Side-chain swaps in a minibinder against a FAT domain-containing protein

The target was the FAT domain-containing protein of Macrostomum lignano.

Target sequence: MSCNQLELDNDCRSHSLPSGVWADALIQLEVTNRMPYNSLLAWYRRALSCCPYSVRLWCQLADCQLRRGAPWPAVRDTLDAALNSGLHSESDLALLDAKLRFCAAVYFYRNLLETKRH

Starting binder sequence: DLYYLLDLIENLREILRALLKAVKKKKGGEDEEKVAKAFEFIFDFLRRLKKIVKKSGSSSPAIEDILDEMYNIAKEMQEESEASA

Computed backbone of the complex, before any changes:
């Protein structure tokens, strides 16, 4: 636990860390630490400050929000920010748009499964 | 070409697995038009994802296995939703 946080602290200070290192570390923090949503969000904001063009990190944040039960507007805003973050290839834009549509469908279906349907 | 593609697809599969678990636990919705619409969106997404994988040139046995599993999960959710009627 402290070893992983020490690695992230060192990574943030360097500002040159690859987005993949960030992505792997943040998943481990979520899985092993059961970190509160707001703390995870703060770490993702820091990672995206260092790697603002990482489609992987933006999508991973959206997935984290989905897993933690964040409301749809939070996920929508994350993916909208990803689409506006800048230098994306045509393939990256298509993937982000597809991800946005997927998440919308998941939230729509989850709403249908709520107990009020009974 | 998209070096993060496998990781991204794995995360999507896990989201579908969690959704299937919820469907099995709390199925019983009767708004058939909304359910059908939701599956239309999910299957449309899976078709778009497959096109992205092909365009990237990054197809691999691991990615194809995950895409196949995702299709099977979506089919199972659809069958579970219909069986609850």
């Amino acid at each position: 636990m402290s070893c992983n946080q020490l690695e992230l602290d060192n990574d943030c200070r360097s500002h040159s860390l690859p987005s993949g290192v960030w992505a792997d570390a943040l998943i481990q923090l979520e899985v092993t630490n059961r970190m509160p949503y707001n703390s995870l969000l703060a770490w993702y904001r820091r990672a995206l400050s260092c790697c603002p063009y990482s489609v992987r990190l933006w999508c991973q944040l959206a997935d984290c929000q989905l897993r933690r039960g964040a409301p749809w507007p939070a996920v929508r805003d994350t993916l909208d920010a990803a689409l506006n973050s800048g230098l994306h290839s045509e393939s990256d834009l298509a993937l982000l748009d597809a991800k946005l549509r997927f998440c919308a469908a998941v939230y729509f279906y989850r709403n249908l499964l709520e107990t009020k349907r009974h | 070409d998209l070096y993060y593609l496998l990781d991204l697809i794995e995360n999507l599969r896990e989201i579908l697995r969690a959704l299937l678990k919820a469907v099995k636990k709390k199925k019983g919705g009767e708004d058939e038009e909304k359910v059908a619409k939701a599956f239309e969106f999910i299957f449309d997404f899976l078709r778009r994802l497959k096109k992205i994988v092909k365009k990237s040139g990054s197809s691999s046995p691991a990615i194809e296995d995950i895409l196949d599993e995702m299709y099977n999960i979506a089919k199972e959710m659809q069958e579970e939703s219909e069986a609850s009627a």

All structures and changes in binding described here were predicted, and none was measured.

The first mutant introduced Y3Q+F41T into the starting design, which served as the template (the best design so far). Binder Y3 had grazed target S19, and binder F41 had rested on target A105. The predictions suggested that the pair left affinity lower. No reliable binding pose emerged, and neither swap could be blamed individually.

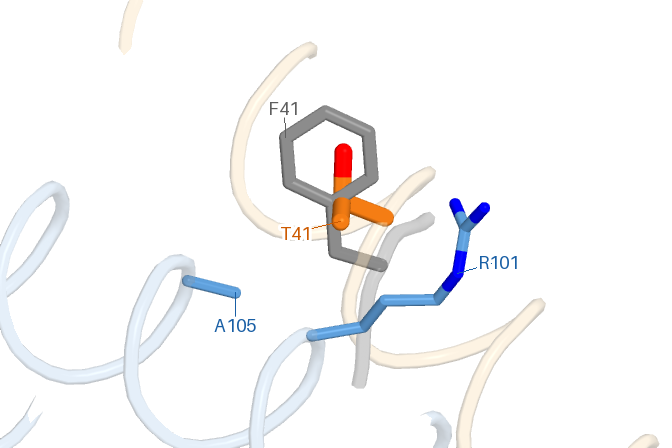
F41T beside target R101 and A105, with the old side chain in gray, the new one in orange and target residues in blue. Dashes in these pictures mark polar contacts in a single prediction; only those that persist from model to model count as bonds in the text.

N11F+I52V changed an asparagine that brushed target D63 and an isoleucine lying against target A94. The binder bearing both was predicted to underperform the template. Its placement was uncertain, so contacts offered no explanation.

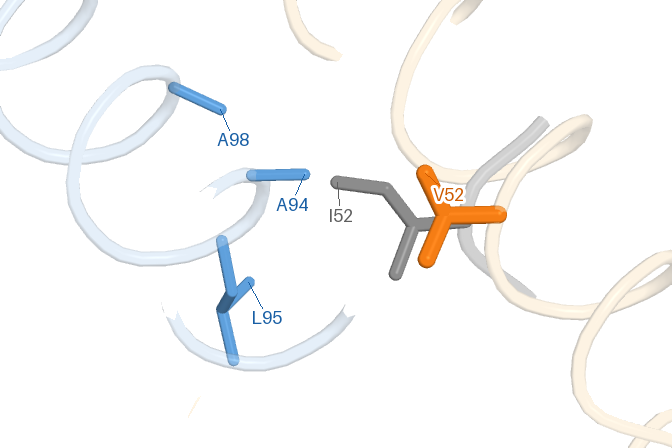
I52V, overlaid on the template pose, near target A94, L95 and A98.

D31E+A38V altered a loop aspartate with no steady target contact and an alanine set against target F108 and Y109. The result was likely a poorer binder than the template. It had no well-defined pose, and the cause remained unresolved.

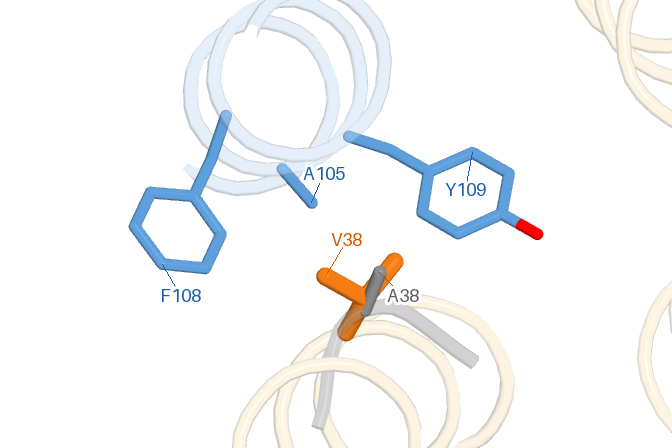
A38V with target A105, F108 and Y109.

In Y4L+N11F+K34A, the replaced tyrosine had contacted target V55, R56 and L95 and hydrogen-bonded to D92. The asparagine had lain near target D63, and the lysine against target L112. This combination weakened predicted affinity, and the new side chains could not be placed reliably.

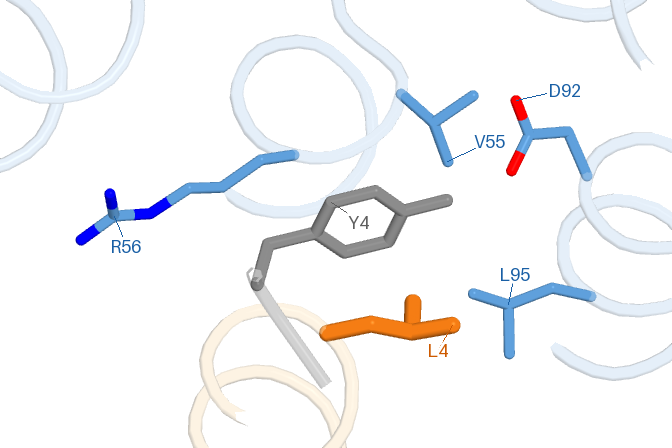
Y4L, overlaid on the template pose, among target V55, R56, D92 and L95.

Y4L+N11F+F45H repeated those helix 1 swaps and replaced a phenylalanine seated on target A98 and F102. Engineered into the template, the swaps loosened modelled binding. The pose was unclear; a polar histidine may have suited that hydrophobic patch poorly, but its effect was not isolated.

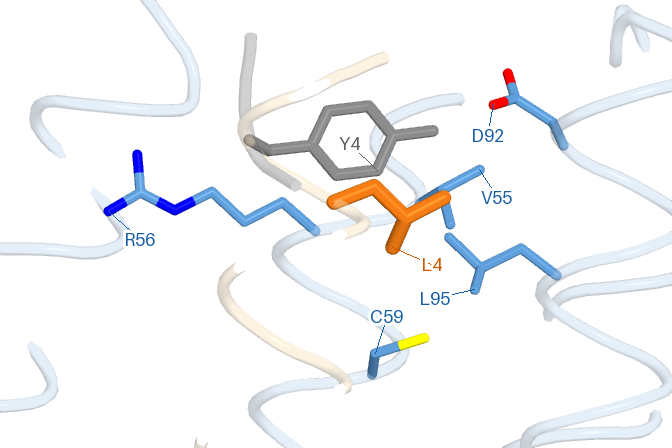
Y4L, overlaid on the template pose, with target V55, R56, C59, D92 and L95.

L49N+K55F removed a leucine in marginal contact with target L95 and a lysine salt-bridged to target E90. With these swaps included, the binder was expected to trail the template. No dependable complex was obtained, although losing the charge pair or making a hydrophobic helix position polar could each have contributed.

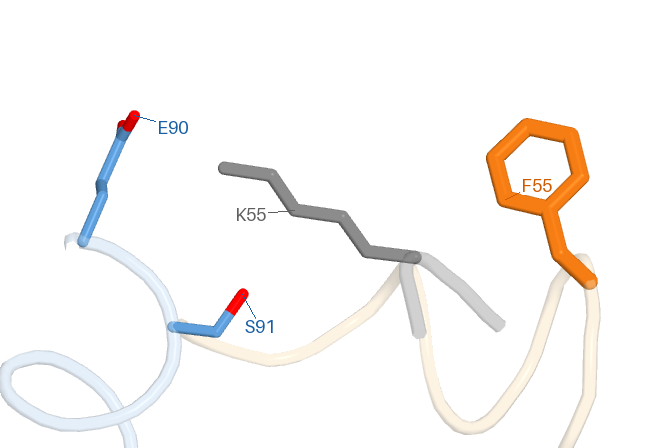
K55F, overlaid on the template pose, beside target E90 and S91.

I42A shortened a side chain that only just reached target A105. It appeared from the calculation that this left affinity lower, with no settled pose. Because the original contact was so light, the isoleucine may have mattered more for supporting the binder's own helices.

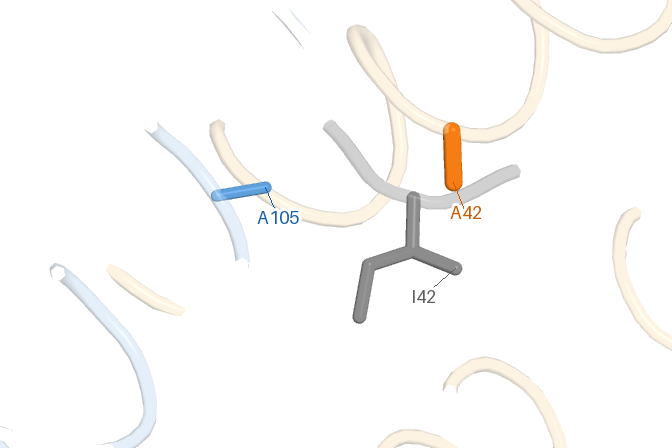
I42A opposite target A105.

L8Q+K34A+V35A replaced residues that had leaned, respectively, on target C59 and L95, on L112, and on Y109. The binder bearing these swaps outperformed the template in the prediction and took its place. Binder Q8 kept the contact with target C59, binder A34 met target F108 and L112, and binder A35 only skimmed target Y109 and L112. Elsewhere, binder L2 and L19 gained contacts with target L95 and V106, respectively, while binder Y4 lost its hydrogen bond to target D92. The alanines may have let helix 2 settle more closely, and glutamine may have suited the polar edge of the site, but no swap could be credited alone.

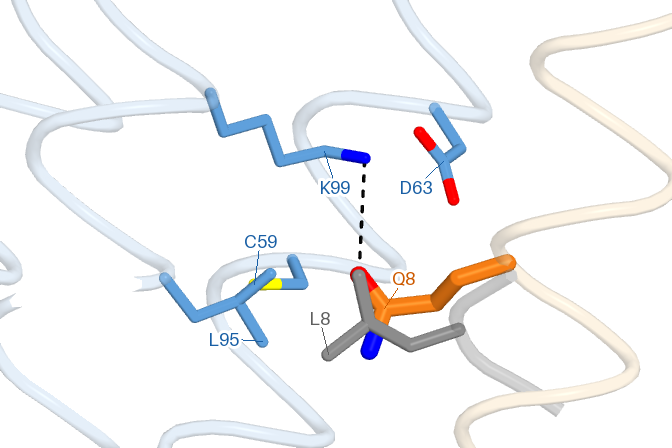
L8Q among target C59, D63, L95 and K99.

On this new template, Y4L+K26P+A38V changed the binder residues touching target R56, R117 and the F108 and Y109 pair, respectively. The mutant was likely a far poorer binder. No credible pose was found; proline, which lacks a backbone amide hydrogen, may have distorted the end of helix 1.

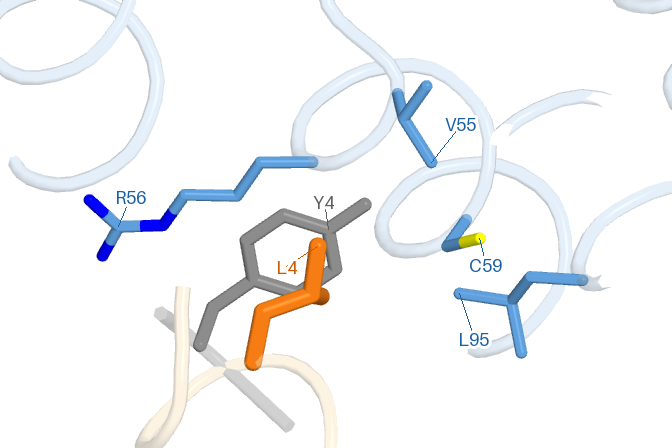
Y4L near target V55, R56, C59 and L95.

L19I+K26Y exchanged a leucine lying on target V106 and Y109 and the lysine next to target R117. The pair greatly weakened computed affinity and left the binding mode undefined. Either a β-branched residue in the helix or the loss of the flexible lysine might have been responsible.

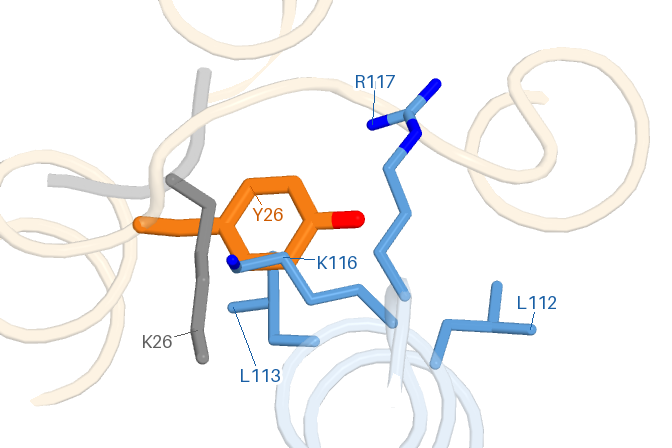
K26Y with target L112, L113, K116 and R117.

K26P was then made alone, again removing the lysine that met target R117. Built into the template, it sharply loosened predicted binding. Although no pose could be trusted, this swap was sufficient for a large loss, consistent with a disturbed helix end or a need for the lysine side chain.

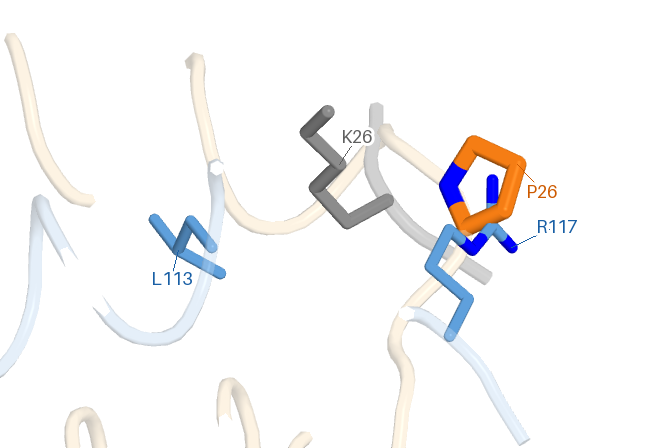
K26P, overlaid on the template pose, near target L113 and R117.

Y4L+G29T+S81Y altered the tyrosine on target R56, a loop glycine just touching target K116, and a helix 3 serine just touching target Y109. With all three included, the binder was expected to fall behind the template. Its position was ambiguous; threonine may have constrained the loop, or the new tyrosine may have caused crowding.

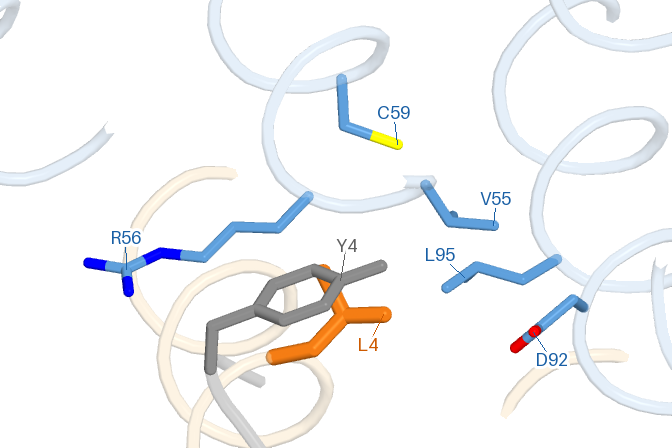
Y4L alongside target V55, R56, C59, D92 and L95.

L12R+K26D+I52Y replaced the binder's contacts with target F102, with R117, and with A94 and L95, respectively. Predicted affinity seemed to be left far lower, and no convincing complex formed. A charge against the aromatic ring, a charge reversal at position 26 and extra bulk at position 52 were all plausible causes.

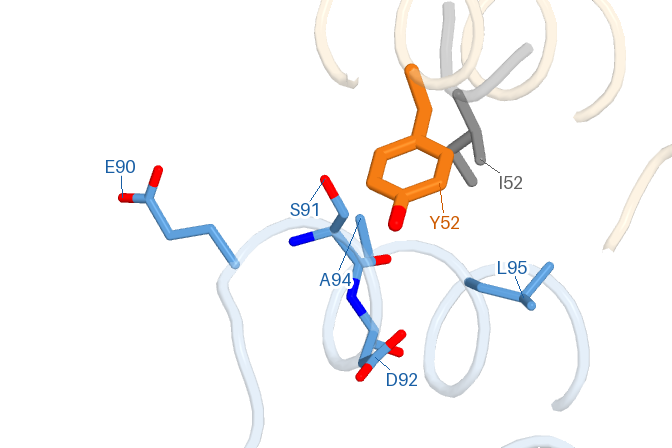
I52Y, overlaid on the template pose, with target E90, S91, D92, A94 and L95.

L19V+E64I shortened the leucine on target V106 and Y109 and replaced a helix 3 glutamate with no consistent target contact. The binder bearing them was computed to underperform the template by a wide margin, without a clear pose. As with L19I, β-branching may have fitted poorly, although neither swap at position 19 was tested alone.

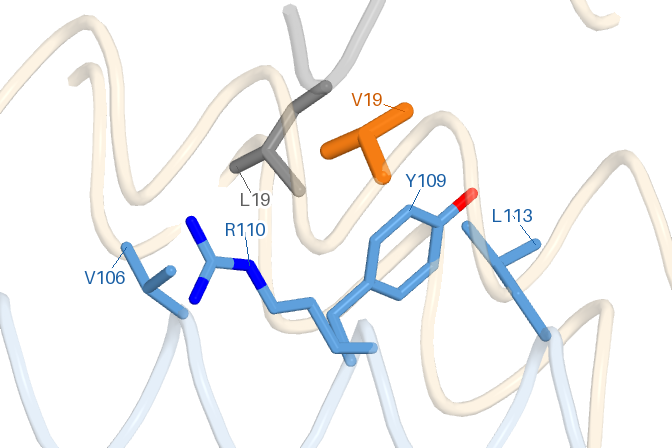
L19V, overlaid on the template pose, among target V106, Y109, R110 and L113.

N11F+K26P removed an asparagine that, in this template, contacted target D63 and hydrogen-bonded to R67, together with the lysine beside target R117. This mutant was likely a much poorer binder. Its contacts could not be assigned, but the loss resembled that from K26P alone.

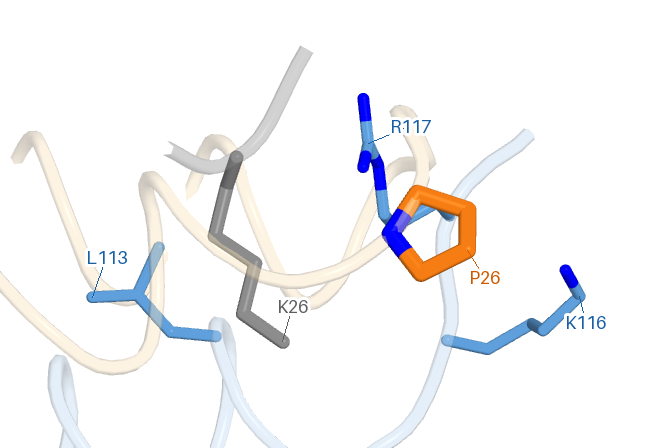
K26P, overlaid on the template pose, with target L113, K116 and R117.

N11F by itself replaced the same asparagine at target D63 and R67. The swap improved predicted affinity and was carried into the template. Binder F11 lay against target D63, L66 and R67, while binder L2 and I15 lost their respective contacts with target L95 and L66. The ring probably buried enough nonpolar surface to outweigh the lost hydrogen bond. Its benefit had evidently been masked by K26P in the preceding mutant, and the earlier losses involving N11F may have reflected companion swaps or the older template.

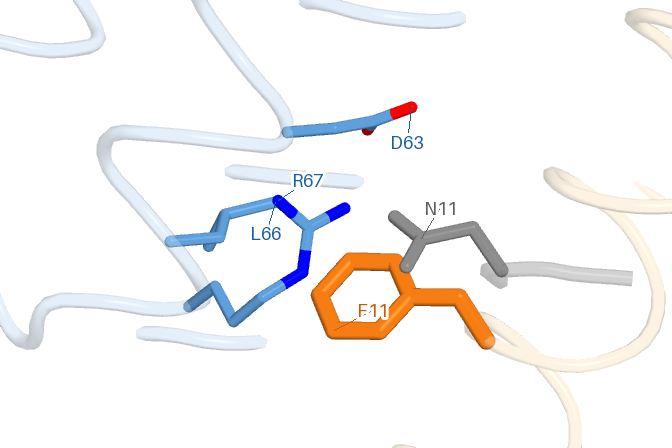
N11F against target D63, L66 and R67.

Y4L+F41T replaced aromatic residues that now rested on target R56 and R101, respectively. Engineered into the template, the pair tightened modelled binding and was retained. Binder L4 fitted against target V55, R56 and L95, binder T41 met target A105, and binder Q8 gained contacts with target C59 and L95. Binder A22, A38 and I42 lost their respective contacts with target L113, A105 and F102, and binder D7 approached the like-charged target D63. Leucine may have fitted its nonpolar patch better in this setting. Both swaps had also appeared in poorer mutants, so their value may have depended on the surrounding sequence.

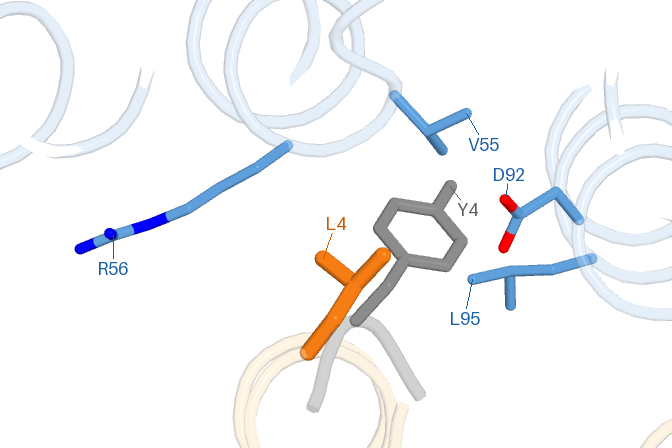
Y4L, with the old binder overlaid on the new pose, among target V55, R56, D92 and L95.

D7E+A38V lengthened the aspartate near target D63 and enlarged the alanine on target F108 and Y109. With both included, the binder was expected to track the template closely, and neither was adopted. Binder E7 formed a salt bridge with target R56, binder V38 kept both aromatic contacts, and binder M77 reached target Y109. These added contacts brought no clear predicted gain, although valine appeared tolerable at position 38 in this combination.

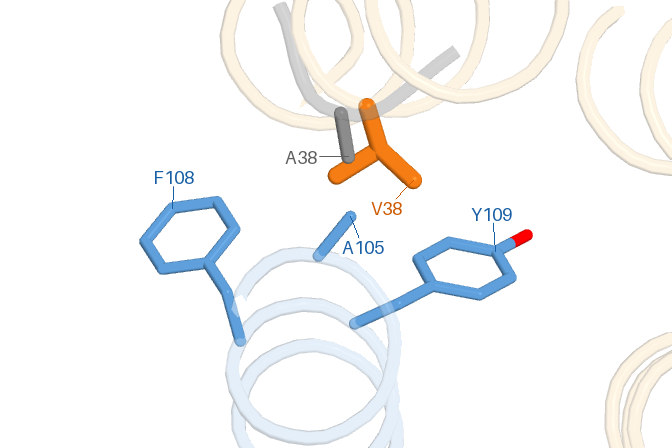
A38V beside target A105, F108 and Y109.

The best design overall carried Y4L+L8Q+N11F+K34A+V35A+F41T. It was predicted to bind far better than the starting design, through a confidently modelled interface.

Final binder sequence: DLYLLLDQIEFLREILRALLKAVKKKKGGEDEEAAAKAFETIFDFLRRLKKIVKKSGSSSPAIEDILDEMYNIAKEMQEESEASA

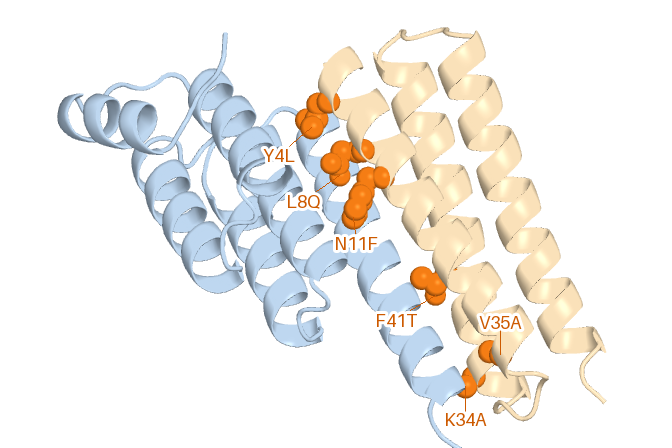
The final complex, with the target in pale blue, the binder in pale orange and side chains that differ from the start as orange spheres.

Taken together, the predictions favored a largely hydrophobic face on binder helices 1 and 2. On helix 1, they favored leucine at position 4 against target V55, R56 and L95, phenylalanine at 11 against target D63, L66 and R67, and aliphatic side chains at 12, 15, 16, 19 and 23 along target F102, V106 and Y109. On helix 2, the best design placed small residues at 34, 38 and 41 opposite target A105, F108, Y109 and L112. Binder F39 met target Y109, binder F45 covered target A98 and F102, and binder I52 lay on target A94 and L95.

Polar residues bordered this face. Binder Q8 hydrogen-bonded to target D63 and K99, binder K26 to the backbone of target L113, and binder E30 to target Y109, while binder R48 formed a salt bridge with target D97. The predictions most clearly disfavored proline at binder position 26 and alanine at 42. Less certainly, because these swaps came only in combinations, they also argued against other replacements of K26, β-branched residues at 19, charged or polar residues at 12, 45 and 49, and a bulky ring at 52.